Researcher: The target is a nuclear transport factor 2 family protein from the Terrabacteria group.

Target sequence: MIDETMKTLTEELISRGTSYDIDFLKRVYADNLKFVRILPDNTVQILSKQDNIDFFQALKDSGAAPLNTAHTILFADSDGEAGTIVLKRRMSQGSQEQDFLFTITWKKRSENWQIVQEIVAVLSE

Starting minibinder sequence: SKQEIKNLREAIRLLRKLIKRFKENRDKFIGLDDEEYNEFLKSLERILKRVEKRLKEAEEEAAQ

This is the structural model for those sequences.
């Protein structure tokens, strides 16, 4: 059974992230965010909160079309204070659409949930 | 459900591949010390164990 809190939080992230809601992204990313992306050639990108904000800001400023929101949640659980979700997305990277595996760790602070860790792998299959 | 089991099996397959990619490419994680790198790897391994546990539970539920 998919945890409803993790599903709701992550689907809001997808919706607002794909429409470049920069203020939302600034709120949901923790200041100490730990973020890794692994490309098909196994190049590794280590990204801070600011790196992620700059990436989405640049897309917004360029007039880029909203990103694809399609996703498949493979696993989600939480204990009400921290949670994890695993999902696949199909998104554009440059001129090609690719499948991505996301693992996202959320933590609740007071009444607000923030992302503290994200690991993204570009799938070659 | 059948769909949940299918999704959990896919998650396990992909997480195992990702863990392998992490282990095989340690030298490309420039900017992380060993403790930070190991934190990411441990996180993936914990997630994999939780998915495996959930799959076993889901298979037992489906067998009833």
């Amino acid at each position: 059974m998919i945890d409803e809190t993790m599903k709701t939080l992550t689907e809001e992230l997808i919706s607002r992230g794909t429409s470049y809601d920069i203020d939302f992204l600034k709120r949901v990313y923790a200041d100490n965010l730990k973020f890794v992306r692994i490309l098909p050639d196994n190049t590794v990108q280590i990204l801070s909160k600011q790196d992620n904000i700059d990436f989405f800001q640049a897309l917004k400023d360029s007039g880029a079309a909203p990103l694809n929101t399609a996703h498949t949640i493979l696993f989600a659980d939480s204990d009400g204070e921290a949670g994890t979700i695993v999902l696949k997305r199909r998104m554009s990277q440059g001129s090609q659409e690719q499948d991505f595996l996301f693992t996202i760790t959320w933590k609740k602070r007071s009444e607000n949930w923030q992302i503290v860790q994200e690991i993204v792998a570009v799938l070659s299959e | 459900s059948k769909q949940e089991i299918k999704n959990l099996r896919e998650a396990i397959r992909l997480l195992r591949k990702l863990i392998k990619r992490f282990k095989e490419n340690r030298d490309k994680f420039i900017g992380l010390d060993d403790e930070e790198y190991n934190e990411f790897l441990k996180s993936l391994e914990r997630i994999l164990k939780r998915v495996e546990k959930r799959l076993k539970e889901a298979e037992e539920e489906a067998a009833q």

Modeller: All structures and binding outcomes here are computed predictions, not measurements.

Researcher: Does S43L/V51W reduce the binder's affinity for the target?

Modeller: Yes, predicted affinity falls sharply, so the starting design remains the parent. Binder S43 hydrogen-bonds to target Q117, and V51 rests against target F75. The mutant cannot be placed reliably on the target. Losing the hydroxyl or crowding the interface with tryptophan could each be responsible.

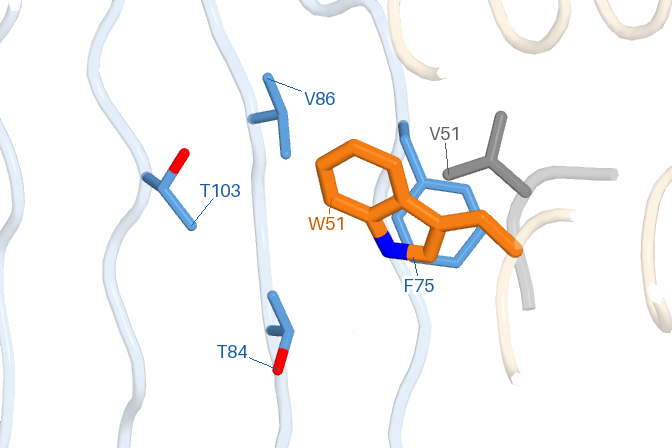
V51W near target F75, T84 and V86, with the old side chain gray, the new one orange and target residues blue. In every panel, a dashed line is a polar contact in that particular model; some don't hold up in repeat predictions, and the text doesn't count them.

Researcher: What verdict would you give A11R/L32I for binding?

Modeller: Unfavourable; predicted binding goes far down. In helix 1, R11 keeps alanine's contact with target L74 and hydrogen-bonds to its backbone, while loop residue 32 still meets target I46. However, binder N7 and E10 lose L74, and E4 loses its bond to target M1. The long arginine may displace that end of the helix.

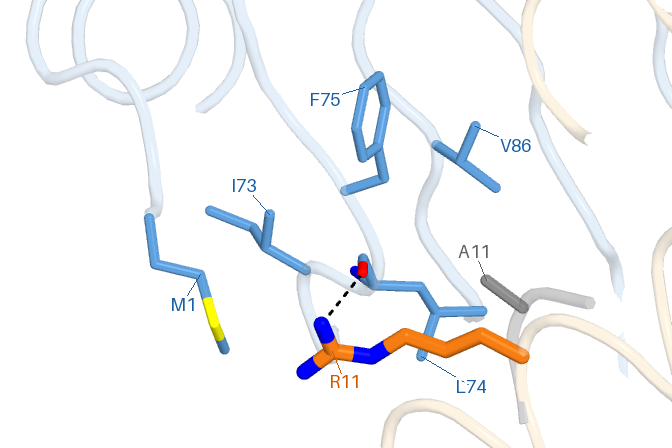
A11R near target M1, L74, F75 and V86.

Researcher: Does L18R/R50P weaken or strengthen the association?

Modeller: It weakens it greatly in the prediction. R18 still touches target A121 and adds I38, but brings a charge to a nonpolar patch. Proline gives up R50's salt bridge to target D77 and hydrogen bond to T84 for a contact with F75, and may distort helix 2. Either change could be costly.

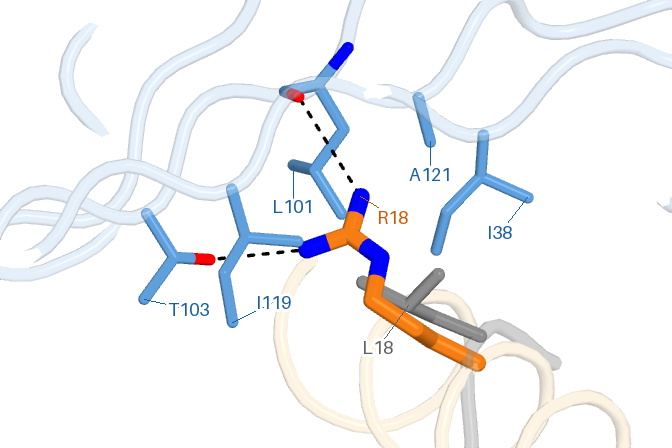
L18R among target I38, L101, I119 and A121.

Researcher: How does E4P/F22Y stack up against the parent?

Modeller: Far behind it in predicted binding. Both changes lie in helix 1. P4 loses the hydrogen bond to the backbone of target M1. F22 lies against target I38 and I119, whereas Y22 only grazes I38, perhaps because its hydroxyl suits that greasy surface poorly.

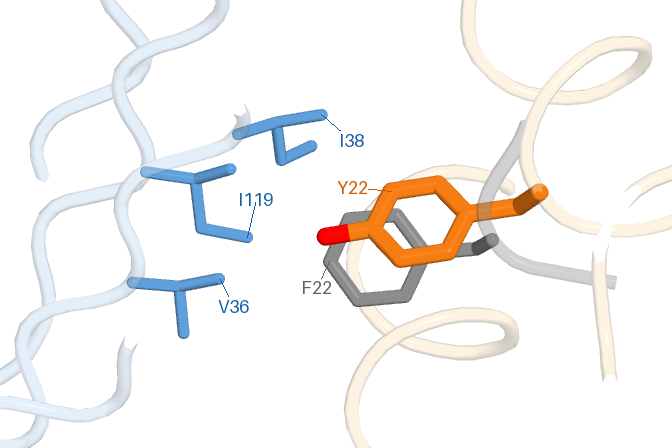
F22Y beside target V36, I38 and I119.

Researcher: Can you tell me whether F29L/L44T improves or worsens binding?

Modeller: It improves predicted binding, and this mutant becomes the parent. In the loop, L29 keeps target V44 and trades V36 for N42, while binder L32 gains V44. In helix 2, T44 only brushes target I119, where leucine sat more closely. The smaller side chains may let the binder settle differently, but the contacts don't clearly explain the gain.

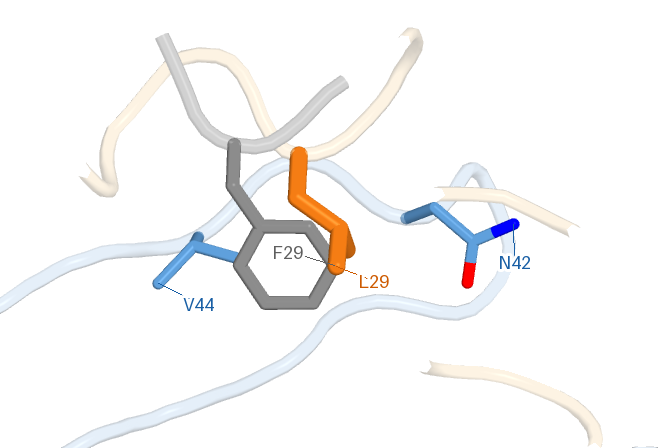
F29L near target N42 and V44, with the old binder laid onto the new pose.

Researcher: Would A11E/S43G be preferred over this parent for engaging the target?

Modeller: No, the parent is predicted to bind far better, and the mutant has no dependable bound arrangement. Glutamate puts a charge where A11 meets the hydrophobic target L74. Glycine removes the hydroxyl that bonds to target Q117 and may loosen helix 2. Both are plausible causes.

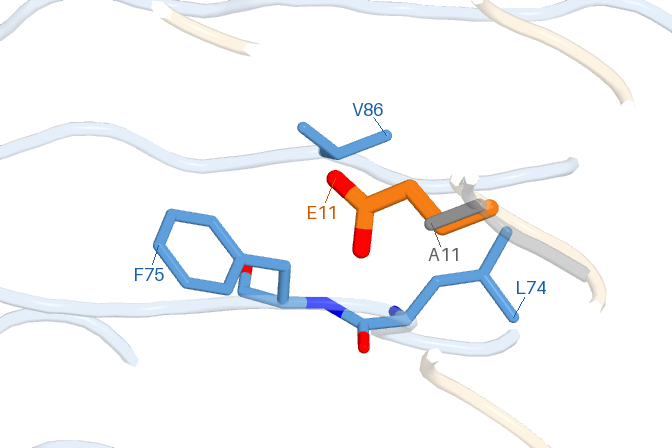
A11E near target L74, F75 and V86, with the mutant laid onto the parent's pose.

Researcher: Does F40Y/V51L reduce affinity?

Modeller: Yes, modelled affinity seems to decrease. In helix 2, Y40 keeps target V36 and I119 but loses Q117, while L51 meets target F75 as valine does. Binder N25 also loses its hydrogen bond to target N42, and binder E39 its salt bridge to target K34. Extra bulk at either site may shift the fit.

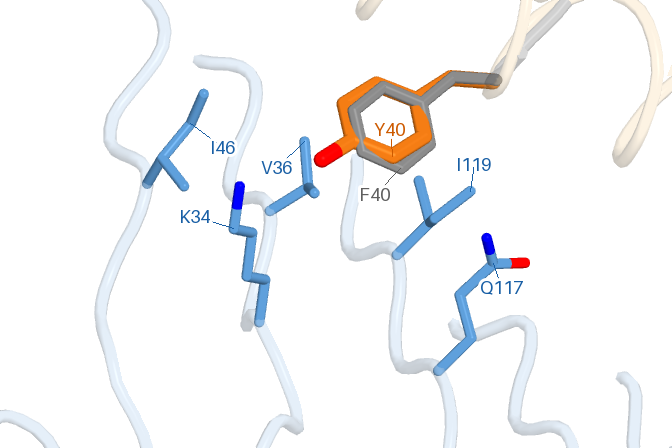
F40Y among target K34, V36, Q117 and I119.

Researcher: What is your verdict on N25D/E39L?

Modeller: Favourable; predicted binding goes up, making this the new parent. D25, in helix 1, loses the hydrogen bond to target N42 and hardly touches it. L39, in helix 2, gives up the salt bridge to target K34 but stays against it, plausibly along the lysine's hydrocarbon stem. Binder R21 gains a hydrogen bond to the backbone of target P40, and binder K28 and E36 pick up target N42 and I46 respectively. These gains may outweigh the lost polar bonds, though neither change can take sole credit.

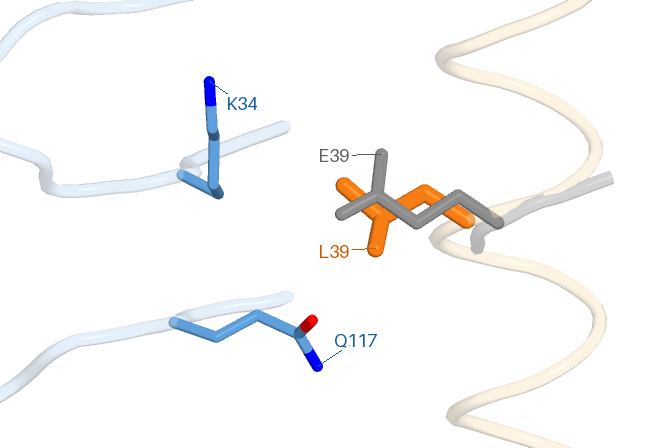
E39L beside target K34 and Q117.

Researcher: Does A11V/L29K weaken or strengthen the association?

Modeller: It is predicted to do neither, so the parent stays. V11 extends alanine's contact with target L74 to F75 and V86, while K29 lets go of target N42 and V44. A gain on the helix might offset a loss in the loop, or both changes might matter little.

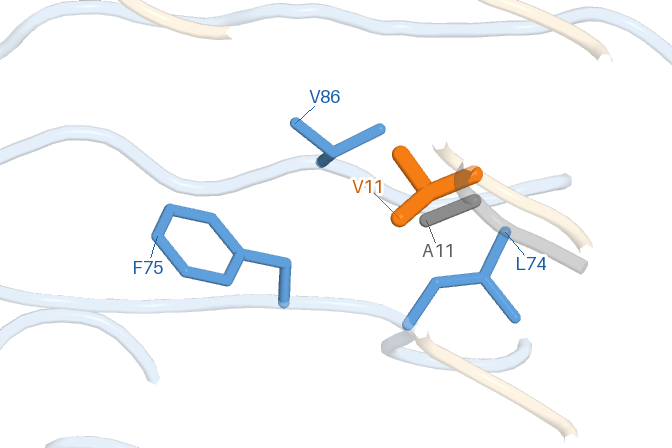
A11V near target L74, F75 and V86.

Researcher: How does E4R/E36Q compare with the parent?

Modeller: Roughly level in computed binding, and it isn't kept. R4 rests on target M1 instead of bonding to its backbone, and Q36 touches target I46 as glutamate does. Binder R54 gains a salt bridge to target D77, while binder L8 loses target F75. Neither original negative charge looks essential.

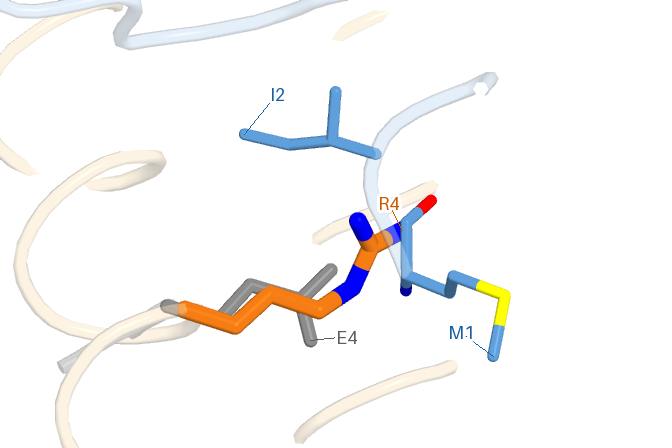
E4R beside target M1 and I2.

Researcher: Does K28F/G31A improve or worsen binding?

Modeller: Neither; the prediction looks neutral, and the parent stands. At the end of helix 1, F28 meets target N42 as lysine does. In the loop, A31 firms up glycine's faint contact with target V44. The added hydrophobic surface brings no apparent net benefit.

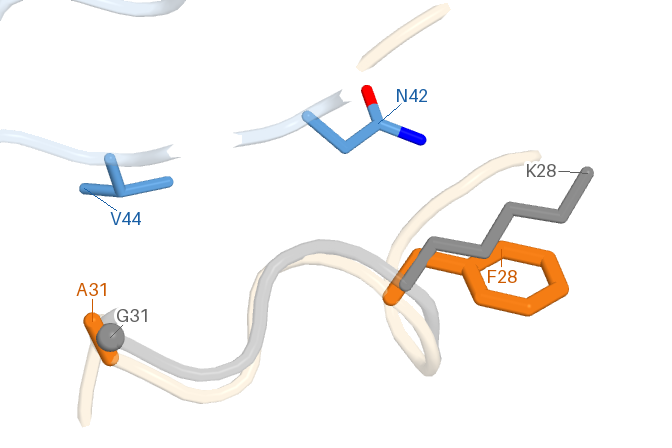
K28F/G31A near target N42 and V44.

Researcher: Would A11L/F40K be preferred over the parent?

Modeller: No, the parent is expected to bind much better. L11 reaches target L74, F75 and V86, as the tolerated valine does. K40 keeps target V36, Q117 and I119, loses F35, and hydrogen-bonds to Q117 and the K34 backbone. I suspect those bonds cannot repay putting a charge in place of a well-packed ring, although leucine might also be too large at 11.

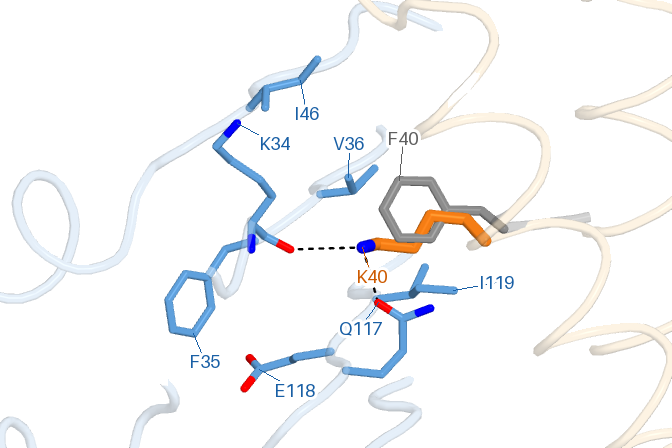
F40K among target K34, F35, V36, Q117 and I119.

Researcher: Does L39D/F40L reduce affinity?

Modeller: Yes, predicted affinity drops. D39 exchanges leucine's packing against target K34 for a salt bridge. L40 keeps target V36 and I119 but no longer reaches K34, F35 or Q117. This suggests that the ring's breadth matters as well as its hydrophobicity, though aspartate may share the blame.

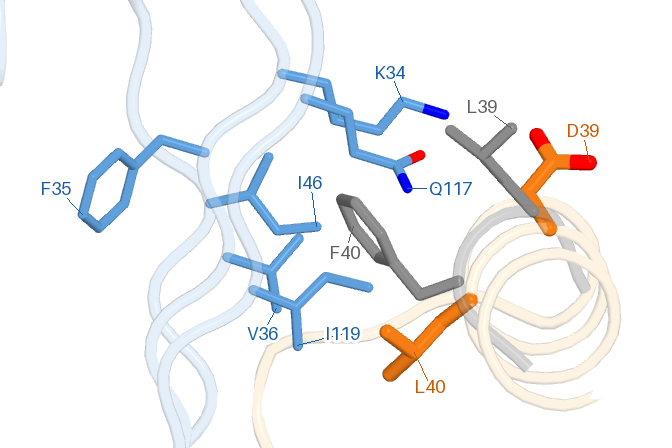
L39D/F40L near target K34, F35, V36, Q117 and I119.

Researcher: What verdict does F22M/E36D get?

Modeller: Neutral; computed binding is flat, so neither change carries forward. M22 touches target I38 more lightly than phenylalanine does, and residue 36 swaps its contact with target I46 for a salt bridge to K34. Methionine may be an adequate nonpolar substitute, or the bridge may mask its cost.

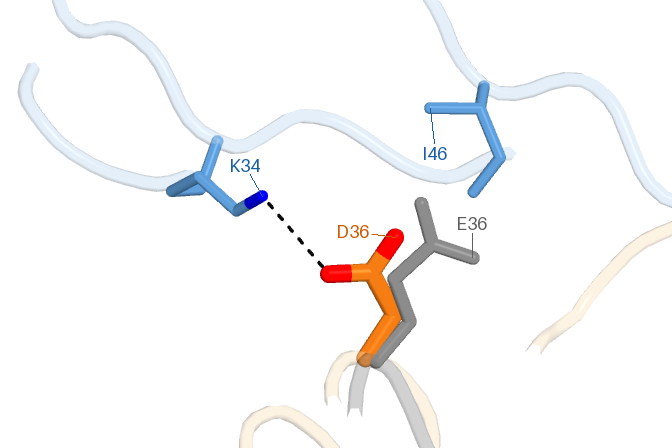
E36D near target K34 and I46.

Researcher: Does L14I/L29N weaken or strengthen the association?

Modeller: It weakens the modelled association. In helix 1, I14 keeps target L101 and L123 and adds K88. N29 loses target N42 and V44, and binder R21 loses its bond to target P40. The K29 mutant sheds the same loop contacts with no net penalty, so either V11 compensates there, or the cost here lies elsewhere, perhaps in isoleucine's branching near the helix backbone.

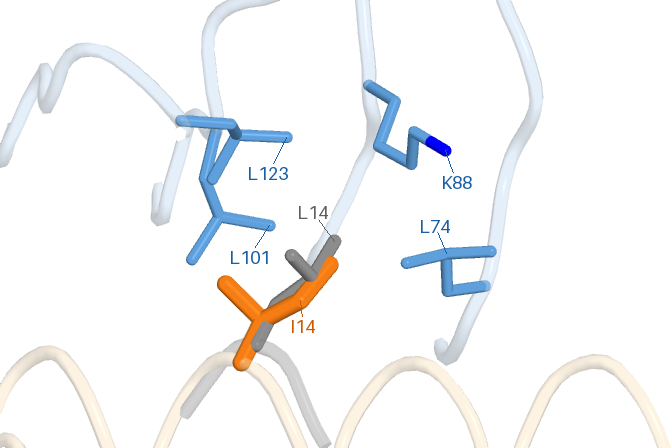
L14I among target L74, K88, L101 and L123.

Researcher: How does D25E/L32F stack up against the parent?

Modeller: About level in predicted binding, so the parent is retained. The longer E25 restores a hydrogen bond to target N42, and F32 spreads from target V44 onto V36 and I46. Binder I30 gains a backbone hydrogen bond with target V44, while binder R21 loses its bond to target P40. The contacts don't explain why so much added contact yields no gain.

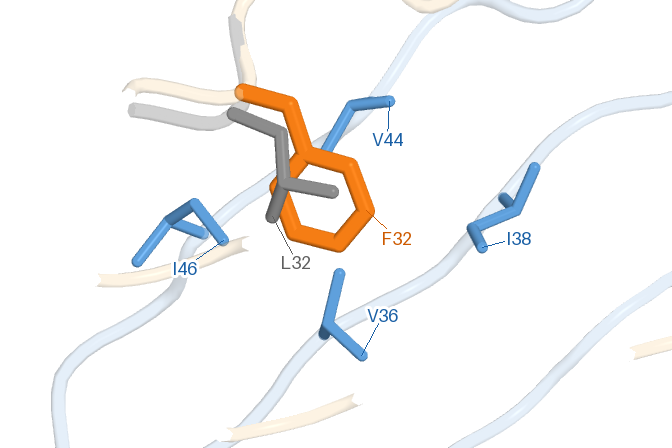
L32F near target V36, I38, V44 and I46.

Researcher: Can you tell me whether L18I/F22E improves or worsens binding?

Modeller: It worsens predicted binding severely. I18 keeps target L101 and adds A121. E22 still lies against target I38, but now presents a carboxylate to a hydrophobic side chain. Stripping water from that charge is a likely cost, although isoleucine's effect can't be separated from it.

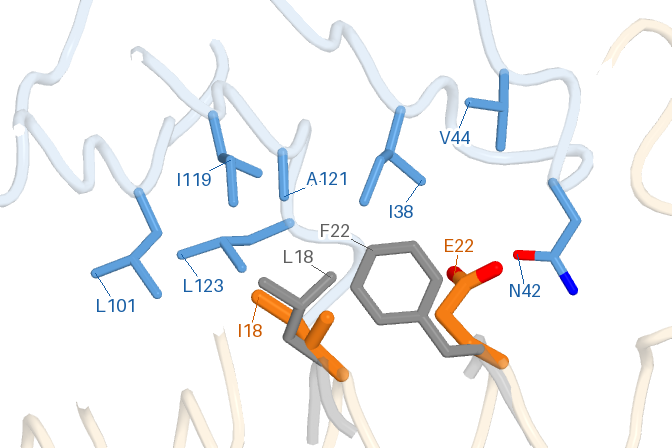
L18I/F22E near target I38, L101, I119 and A121.

Researcher: Which design is best overall?

Modeller: The one carrying N25D/F29L/E39L/L44T. It is predicted to bind far better than the start, with a confidently modelled interface.

Final sequence: SKQEIKNLREAIRLLRKLIKRFKEDRDKLIGLDDEEYNLFLKSTERILKRVEKRLKEAEEEAAQ

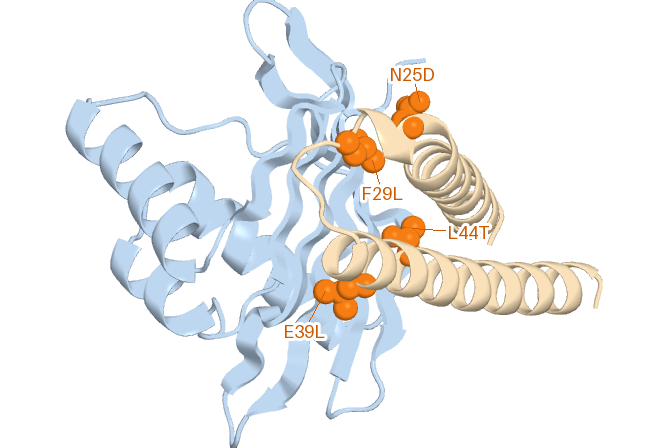
The final complex, with the target pale blue, the binder pale orange and side chains that differ from the start as orange spheres.

Researcher: What does this target want from a binder?

Modeller: The predictions favour nonpolar side chains across its strands, bordered by polar bonds. Since the changes come in pairs, each preference is an inference.

On helix 1, they favour alanine or valine at 11 against target L74, leucines at 14 and 18 against target L101, and phenylalanine or methionine at 22 beside target I38. On helix 2, they favour F40, which spans target K34, F35, V36, Q117 and I119; mutants with tyrosine, leucine or lysine there all fall behind. The best design also retains bonds from R21 to the target's backbone and N42, from S43 to target Q117, and from R50 to target D77 and T84.

L29 with T44, and D25 with L39, are favoured as pairs, with the leucines against target V44 and K34 respectively. Binder positions 28, 31 and 36 look tolerant. The predictions argue against charges at 11, 18, 22 or 40, proline or glycine in the helices, and possibly extra bulk at 51. Additional contacts alone do not reliably improve predicted binding.